# Probing a two-helix minibinder on a thioredoxin-related protein

The target is a thioredoxin-related protein from Marinobacterium, possibly one domain of a longer chain. Proteins of this family commonly use a pair of cysteines for redox chemistry.

Target sequence: MRLLAALLLLFSAHLQATEKLPWFIGFEALKSNDTPPKVLVLLFSQPDCHYCDQVRTDFLLPLQHQQRPELAIRELKIPGSGDVLGPLNERLSADAFARRYAISFFPSVLMLSMQGDALAAPLIGISSPDFYGYYLDQAIEQALAATAQ

The site is built mainly from two target helices. One contributes D58, F59, P62, L63, H65 and Q66 and runs into a loop at Q67. The other contributes F131, G133, Y134, Y135, D137 and Q138, with P129 and D130 in the loop just before it. It is a mixed surface: aromatic rings, acidic side chains and a polar patch around H65 to Q67.

The binder is a 66-residue minibinder that meets this site with two helices, called helix 1 and helix 2 below.

Starting binder: DDEERLYRYRNMIDYFYRQLRRLKRRLREKRRPPSEEERRMLRYFRRKLRRFREELREFLRERRYA

Co-folded model of the target and the binder:
């Protein structure tokens, strides 16, 4: 292996260690997939937020790595993210979108249908990391059951 | 695609195994019997792991006879 190629691989591994979630940009992007997800797991975050980083790193990135086709895992940073498209393709600021769902505390995680309906009570904050995984999975299962009727 | 399905099973099992280990470590450090809520969480994670491990075994069995 060439020294330059080895250095590029090392850079890639380093960037992988700081992995981020895909940004939420709207429901249309999710629905236009060949196999649309049933549930959006949406992290509402803000800059310089240690607990947001913990939720992302310890719970949501490992969930994203499961590659479950029924789920989409996305992040909306407030402030920081640009405008998003709502379920009727209406343009909203990230802040207006968060207010629509009464999200005022970060981190928050919400399960949404492709129609923008809340499918479970939001997870507000992270008071106990040892229990968070249980509550997150319970909320995801509840949301999936709601889409199956 | 079989490789994608295998990757998905491994990551699901790894995720719930890590959650179970995190909870077990917390309970050992407390040196107290688990609460009813903690026992429910342990049962939940064990059930999830059992389910996905069985599904993985079944998937591998199908490939062995294909």
């Amino acid at each position: 292996m060439r020294l330059l190629a080895a250095l590029l691989l090392l850079f890639s591994a380093h960037l992988q260690a700081t992995e981020k979630l895909p940004w939420f940009i709207g429901f249309e992007a999710l629905k236009s997939n060949d196999t649309p997800p049933k549930v959006l797991v949406l992290l509402f975050s803000q800059p310089d937020c240690h607990y947001c980083d913990q939720v992302r790193t310890d719970f949501l990135l490992p969930l994203q790595h499961q590659q479950r086709p029924e789920l989409a895992i996305r992040e909306l940073k407030i402030p920081g993210s640009g405008d998003v498209l709502g379920p009727l393709n209406e343009r909203l600021s990230a802040d207006a979108f968060a207010r629509r769902y009464a999200i005022s505390f970060f981190p928050s995680v919400l399960m949404l249908s492709m129609q923008g309906d809340a499918l479970a009570a939001p997870l507000i904050g992270i008071s106990s990391p040892d229990f968070y995984g249980y509550y997150l999975d319970q909320a995801i299962e509840q949301a999936l059951a709601a889409t199956a009727q | 695609d079989d490789e994608e399905r295998l990757y998905r099973y491994r990551n699901m099992i790894d995720y719930f195994y890590r959650q179970l280990r995190r909870l077990k470590r917390r309970l050992r450090e407390k040196r107290r019997p688990p609460s009813e809520e903690e026992r429910r969480m342990l049962r939940y994670f064990r059930r999830k792991l059992r389910r996905f491990r069985e599904e993985l075994r079944e998937f591998l069995r199908e490939r062995r006879y294909a």

Both the structures and the binding outcomes described here are computed; no experiment stands behind them. Each step introduces one or more mutations into the baseline, the best design so far, and a variant replaces the baseline only if it is predicted to bind better.

## Step 1: Q19V/K48F

If we introduce Q19V/K48F, what we will see is much looser predicted binding, so the baseline stays as it is. In the baseline, Q19 on helix 1 lies against target F59, and K48 on helix 2 forms salt bridges with target D137 and E141. With both mutations, the model cannot place the binder reliably, so no new contacts can be read. K48F removes a positive charge that faces two acids, which may contribute, but the two changes are not separated.

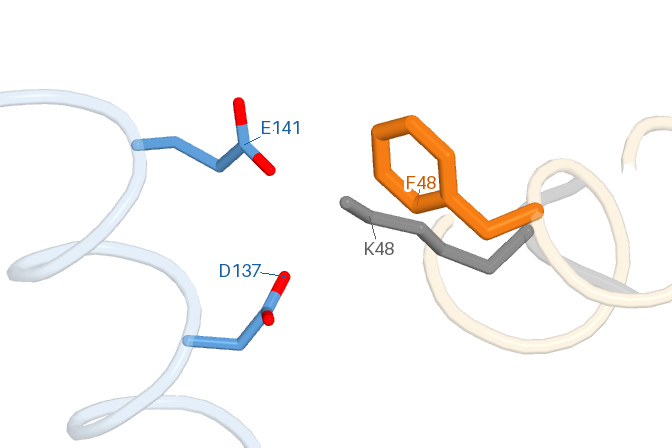
K48F, with the new side chain in orange, the old one in gray and target residues D137 and E141 in blue, laid onto the earlier design's pose. Dashes in these pictures mark polar contacts in a single prediction; the description keeps to bonds found in a majority of the models.

## Step 2: R8D

If the binder undergoes R8D, its complex with the target is predicted to form far less readily, and the baseline is kept. R8, on helix 1, hydrogen-bonds through its side chain to the backbone of target Q67 and rests on P69. The variant has no dependable predicted pose. Aspartate is shorter than arginine and carries the opposite charge, so it probably cannot stand in for it here.

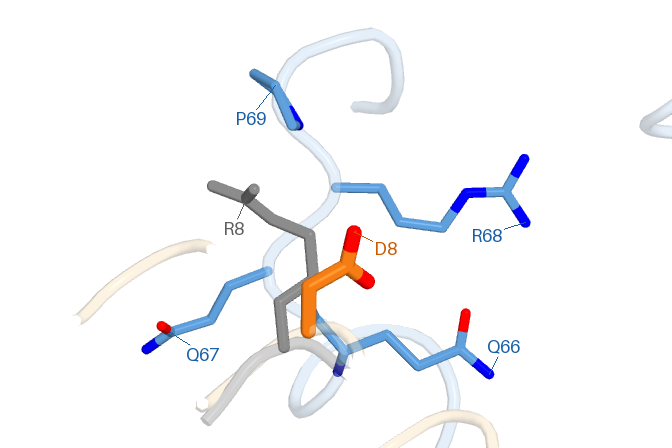
R8D laid onto the earlier design's pose, with target residues Q66, Q67, R68 and P69.

## Step 3: R22K/E38D

In the presence of R22K/E38D, predicted binding to the target appears greatly diminished, and the baseline does not change. R22 on helix 1 pairs with target D58 and lies along D130, while E38 on helix 2 touches F131. The modelled complex loses its definition once both are altered. Each mutation preserves the sign of the charge, so charge alone does not explain the result, and the pair cannot be split into separate effects.

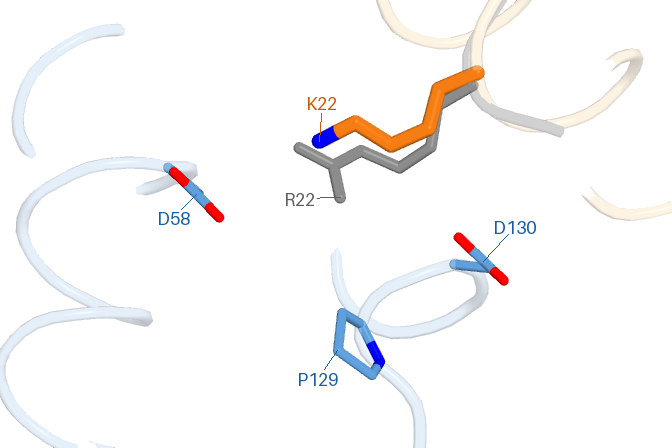
R22K laid onto the earlier design's pose, with target residues D58, P129 and D130.

## Step 4: R8Y/E37N

Model output for R8Y/E37N: strongly impaired binding to the target. The baseline is retained. R8 supplies the hydrogen bond to the Q67 backbone and the contact with P69; E37, on helix 2, hydrogen-bonds to target Y135. Neither replacement can be assigned a trustworthy contact. Both mutations remove a charged side chain from a spot where it was hydrogen-bonding, which may matter, though the share of each is unknown.

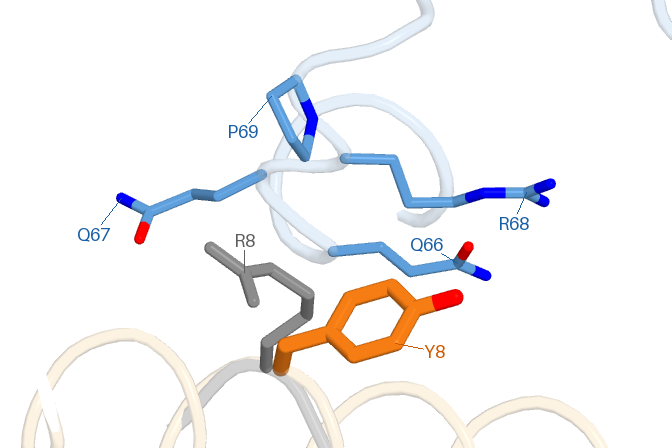
R8Y laid onto the earlier design's pose, with target residues Q66, Q67, R68 and P69.

## Step 5: R26H

If we introduce R26H, what we will see is tighter predicted binding, and R26H becomes part of the baseline. R26, on helix 1, forms a salt bridge with target D130 and lies against it. H26 keeps a polar link to D130, now a hydrogen bond, and also touches F131. A plausible reading is that the histidine ring serves both neighbors, the acid and the aromatic ring.

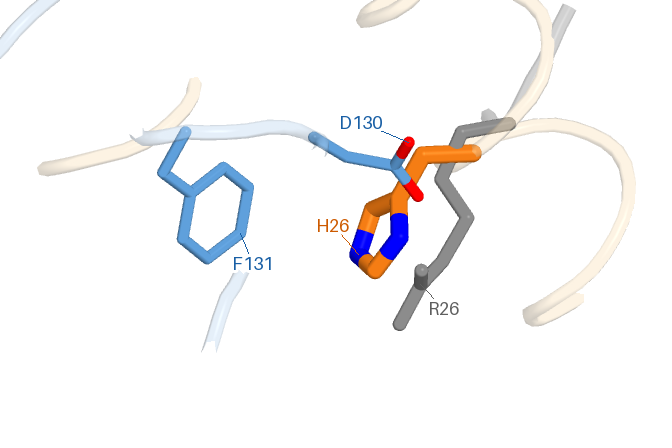
R26H, with target residues D130 and F131.

## Step 6: M41A

If the binder undergoes M41A, its complex with the target is predicted to form far less readily; the baseline remains the R26H design. M41 sits on helix 2 against three target aromatics, F131, Y134 and Y135. With alanine there, the prediction gives no reliable arrangement of the two chains. Alanine is nonpolar too, but much smaller, so it probably leaves those rings poorly covered.

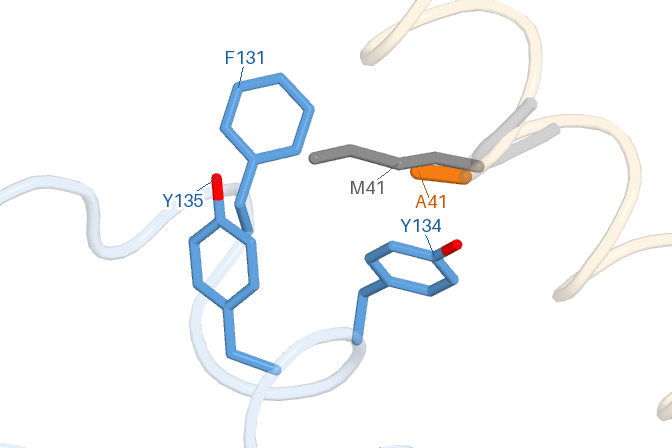
M41A, with target residues F131, Y134 and Y135.

## Step 7: F16Y/E38Q

In the presence of F16Y/E38Q, predicted binding to the target appears greatly enhanced, and both mutations enter the baseline. F16, on helix 1, rests against target D137; Y16 hydrogen-bonds to it. On helix 2, the contact of residue 38 with F131 fades to a marginal one. Elsewhere, Y15 gains contact with F59, while Y7 and R8 lose their contacts with Q67 and N11 its contact with Q66. The tyrosine hydroxyl gives D137 a polar partner, a likely benefit, but E38Q came along with it and may share the credit.

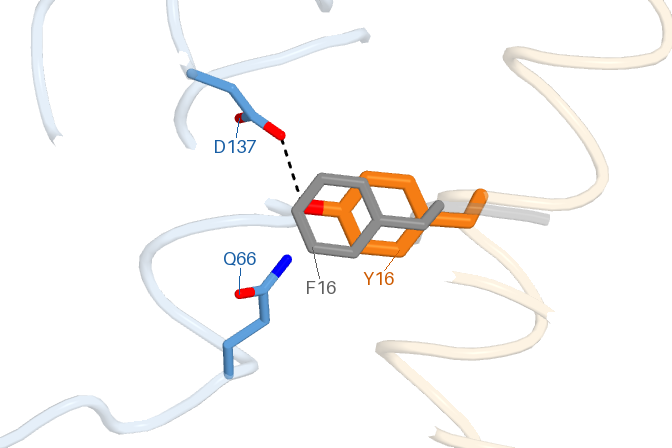
F16Y, with target residues Q66 and D137.

## Step 8: Y15L/R18A

Model output for Y15L/R18A: strongly impaired binding to the target. The baseline is unchanged. Y15, on helix 1, lies against target F59 and P62, whereas R18 makes only a fringe contact with P62. The variant's position on the target is too uncertain to interpret. Leucine is nonpolar but lacks an aromatic ring, which may cost contact with F59 and P62; the role of R18A remains open.

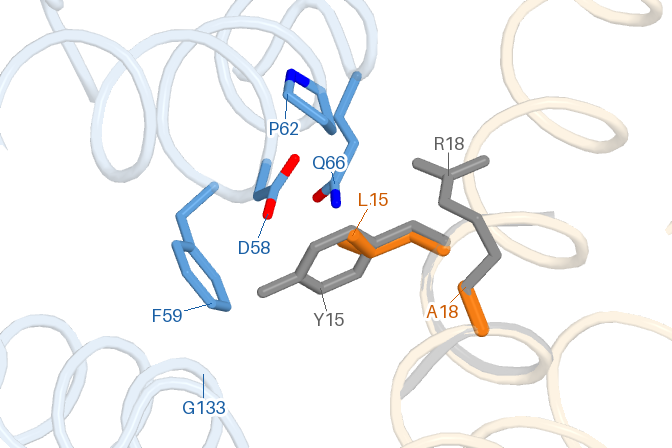
Y15L/R18A laid onto the earlier design's pose, with target residues D58, F59, P62, Q66 and G133.

## Step 9: R22I

If we introduce R22I, what we will see is much looser predicted binding, and the baseline holds. In the current baseline, R22 forms salt bridges with both D58 and D130 of the target. I22 still touches D130, but the salt bridges are gone, and nearby Q19 loses its contact with F59. Isoleucine has no charge to offer two acids, which is the simplest explanation.

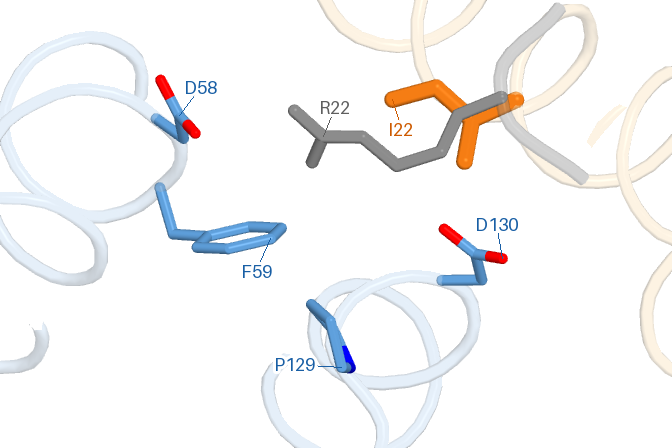
R22I, with target residues D58, F59, P129 and D130.

## Step 10: M41Q

If the binder undergoes M41Q, its complex with the target is predicted to form far less readily, so the baseline carries on unaltered. M41 again starts out against F131, Y134 and Y135, and again the replacement leaves the modelled pose unsettled. Glutamine is close to methionine in length but polar, which suggests that size alone is not enough beside these rings.

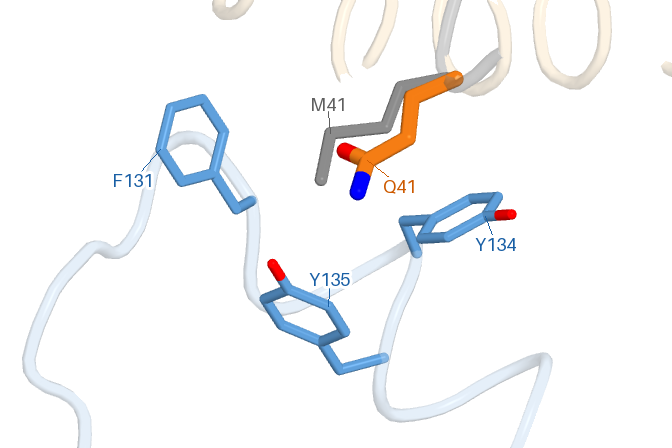
M41Q laid onto the earlier design's pose, with target residues F131, Y134 and Y135.

## Step 11: F52W

In the presence of F52W, predicted binding to the target appears enhanced, and the mutation joins the baseline. F52, on helix 2, has no lasting contact with the target; W52 rests on Q66. On helix 1, Y7 gains contact with H65, and N11 trades its contact with H65 for a side-chain hydrogen bond to the P62 backbone. Tryptophan's larger aromatic surface probably helps it reach Q66.

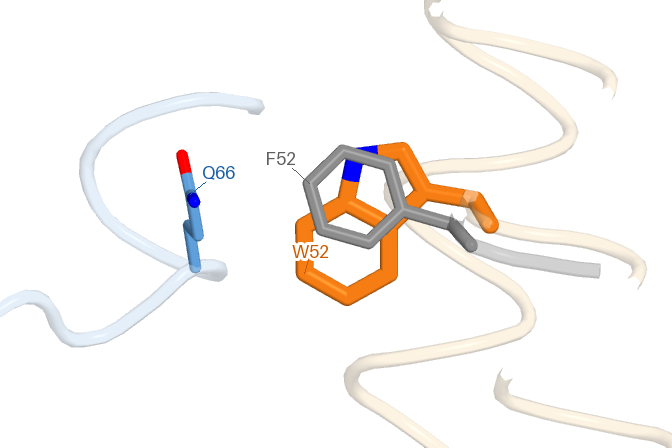
F52W, with target residue Q66.

## Step 12: Y7Q/H26R

Model output for Y7Q/H26R: strongly impaired binding to the target. The baseline keeps Y7 and H26. Y7 hydrogen-bonds to target H65 and lies against it, while Q7 has no stable contact. R26 still touches D130 but loses the hydrogen bond to it and the contact with F131. The hydrogen bonds from R8 to Q67 and from N11 to the P62 backbone vanish as well. Glutamine lacks tyrosine's aromatic ring, a possible cause at position 7, though the two mutations cannot be judged apart.

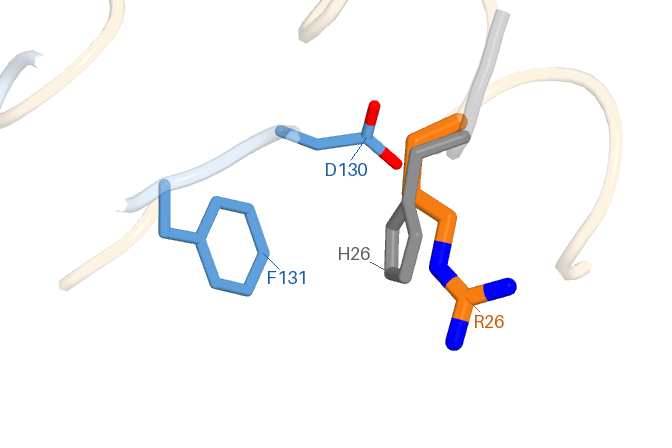
H26R, with target residues D130 and F131.

## Step 13: R8D on the current baseline

If we introduce R8D, what we will see is looser predicted binding, and the baseline keeps its arginine. R8 now lies on target Q66 and hydrogen-bonds to Q67. D8 only grazes H65 and Q66. As before, the short acidic side chain seems a poor substitute for the long basic one, although here the predicted loss is less severe and the pose can still be read.

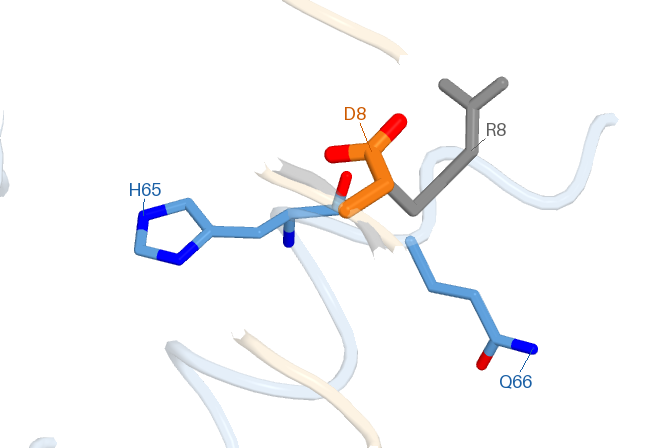
R8D, with the old binder laid onto the new pose and target residues H65 and Q66.

## Step 14: N11I

If the binder undergoes N11I, its complex with the target is predicted to form less readily, and the baseline stands. N11, on helix 1, hydrogen-bonds through its side chain to the P62 backbone. I11 instead lies against P62 and H65, and R8 also picks up contact with H65. Isoleucine's side chain cannot hydrogen-bond, and the added nonpolar contact apparently does not make up for that.

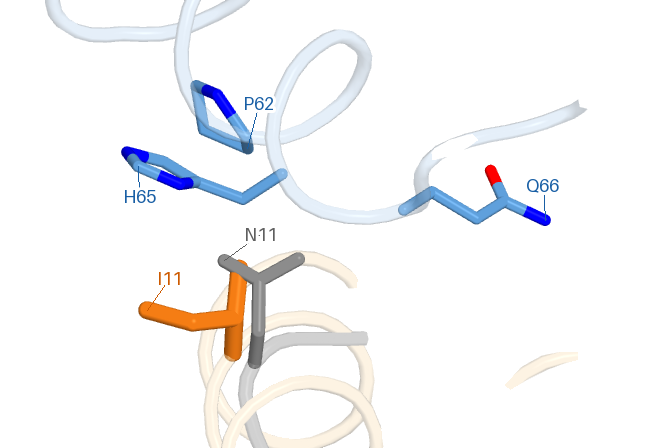
N11I, with target residues P62, H65 and Q66.

## Step 15: Y15A/Y16F

In the presence of Y15A/Y16F, predicted binding to the target appears greatly diminished, leaving the baseline in place. Y15 lies against target F59, P62 and L63, and Y16 hydrogen-bonds to D137. No contacts can be trusted in the variant. A15 is far smaller and F16 has no hydroxyl, so either loss could hurt, and this step cannot rank them.

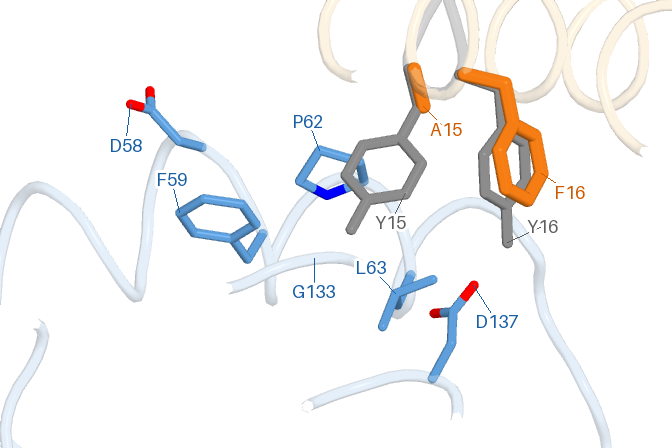
Y15A/Y16F laid onto the earlier design's pose, with target residues D58, F59, P62, L63, G133 and D137.

## Step 16: Y15I/L23F

Model output for Y15I/L23F: strongly impaired binding to the target. The baseline is not replaced. Y15 covers F59, P62 and L63, and L23, further along helix 1, touches F131. The model finds no convincing placement for the double variant. Isoleucine, like leucine and alanine at this position, lacks an aromatic ring, but L23F may also contribute.

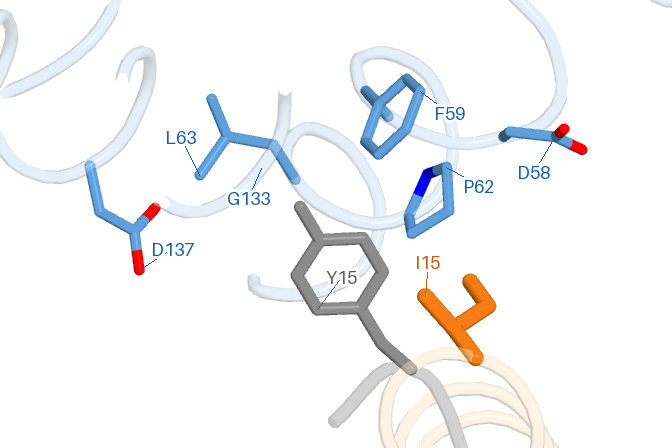
Y15I, with target residues D58, F59, P62, L63, G133 and D137.

## Step 17: M41G

If we introduce M41G, what we will see is much looser predicted binding, and the baseline retains M41. Its contacts with F131, Y134 and Y135 shrink to a faint touch on F131. The hydrogen bonds from R8 to Q67 and from N11 to the P62 backbone also disappear, as does the contact between H26 and F131. Glycine has no side chain with which to cover the aromatic rings.

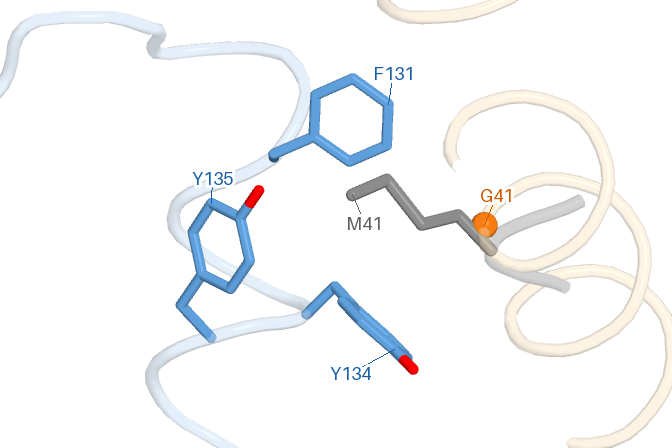
M41G, with target residues F131, Y134 and Y135.

## The best design

The best design carries R26H, F16Y/E38Q and F52W, and is predicted to bind far better than the starting binder.

Final binder: DDEERLYRYRNMIDYYYRQLRRLKRHLREKRRPPSEEQRRMLRYFRRKLRRWREELREFLRERRYA

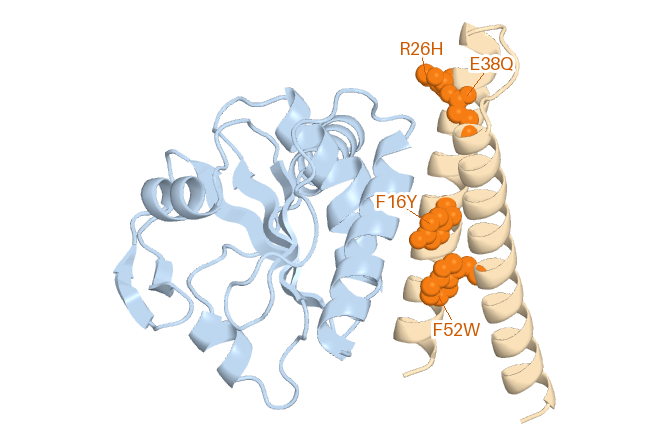
The whole final complex, with the target in pale blue, the binder in pale orange and the side chains that differ from the start as orange spheres.

## What this target wants from a binder

The predictions favor a long, nonpolar side chain at position 41, against F131, Y134 and Y135. This is the best-supported lesson: alanine, glutamine and glycine each fail there as single mutations, so both small and polar replacements are best avoided.

Facing the acids, position 22 favors arginine, which can pair with D58 and D130. Isoleucine alone is strongly disfavored; lysine was tried only alongside E38D, so its own effect is unknown. Position 26 favors histidine over arginine, with contacts to D130 and F131. At position 16, tyrosine offers D137 a hydrogen bond, but its benefit was never separated from that of E38Q.

Around the polar patch, position 8 favors arginine, and aspartate is disfavored in both baselines tested. Position 11 favors asparagine, whose hydrogen bond to the P62 backbone seems worth more than isoleucine's nonpolar contact. Position 52 favors tryptophan, which reaches Q66.

Position 15 appears to want tyrosine against F59, P62 and L63. Leucine, alanine and isoleucine all do badly there, but always with a second mutation present. Y7, beside H65, carries the same doubt, as do Q19, L23, E37 and K48. Y44 and F45 also touch the second target helix in the final model, but neither was varied, so their importance remains untested.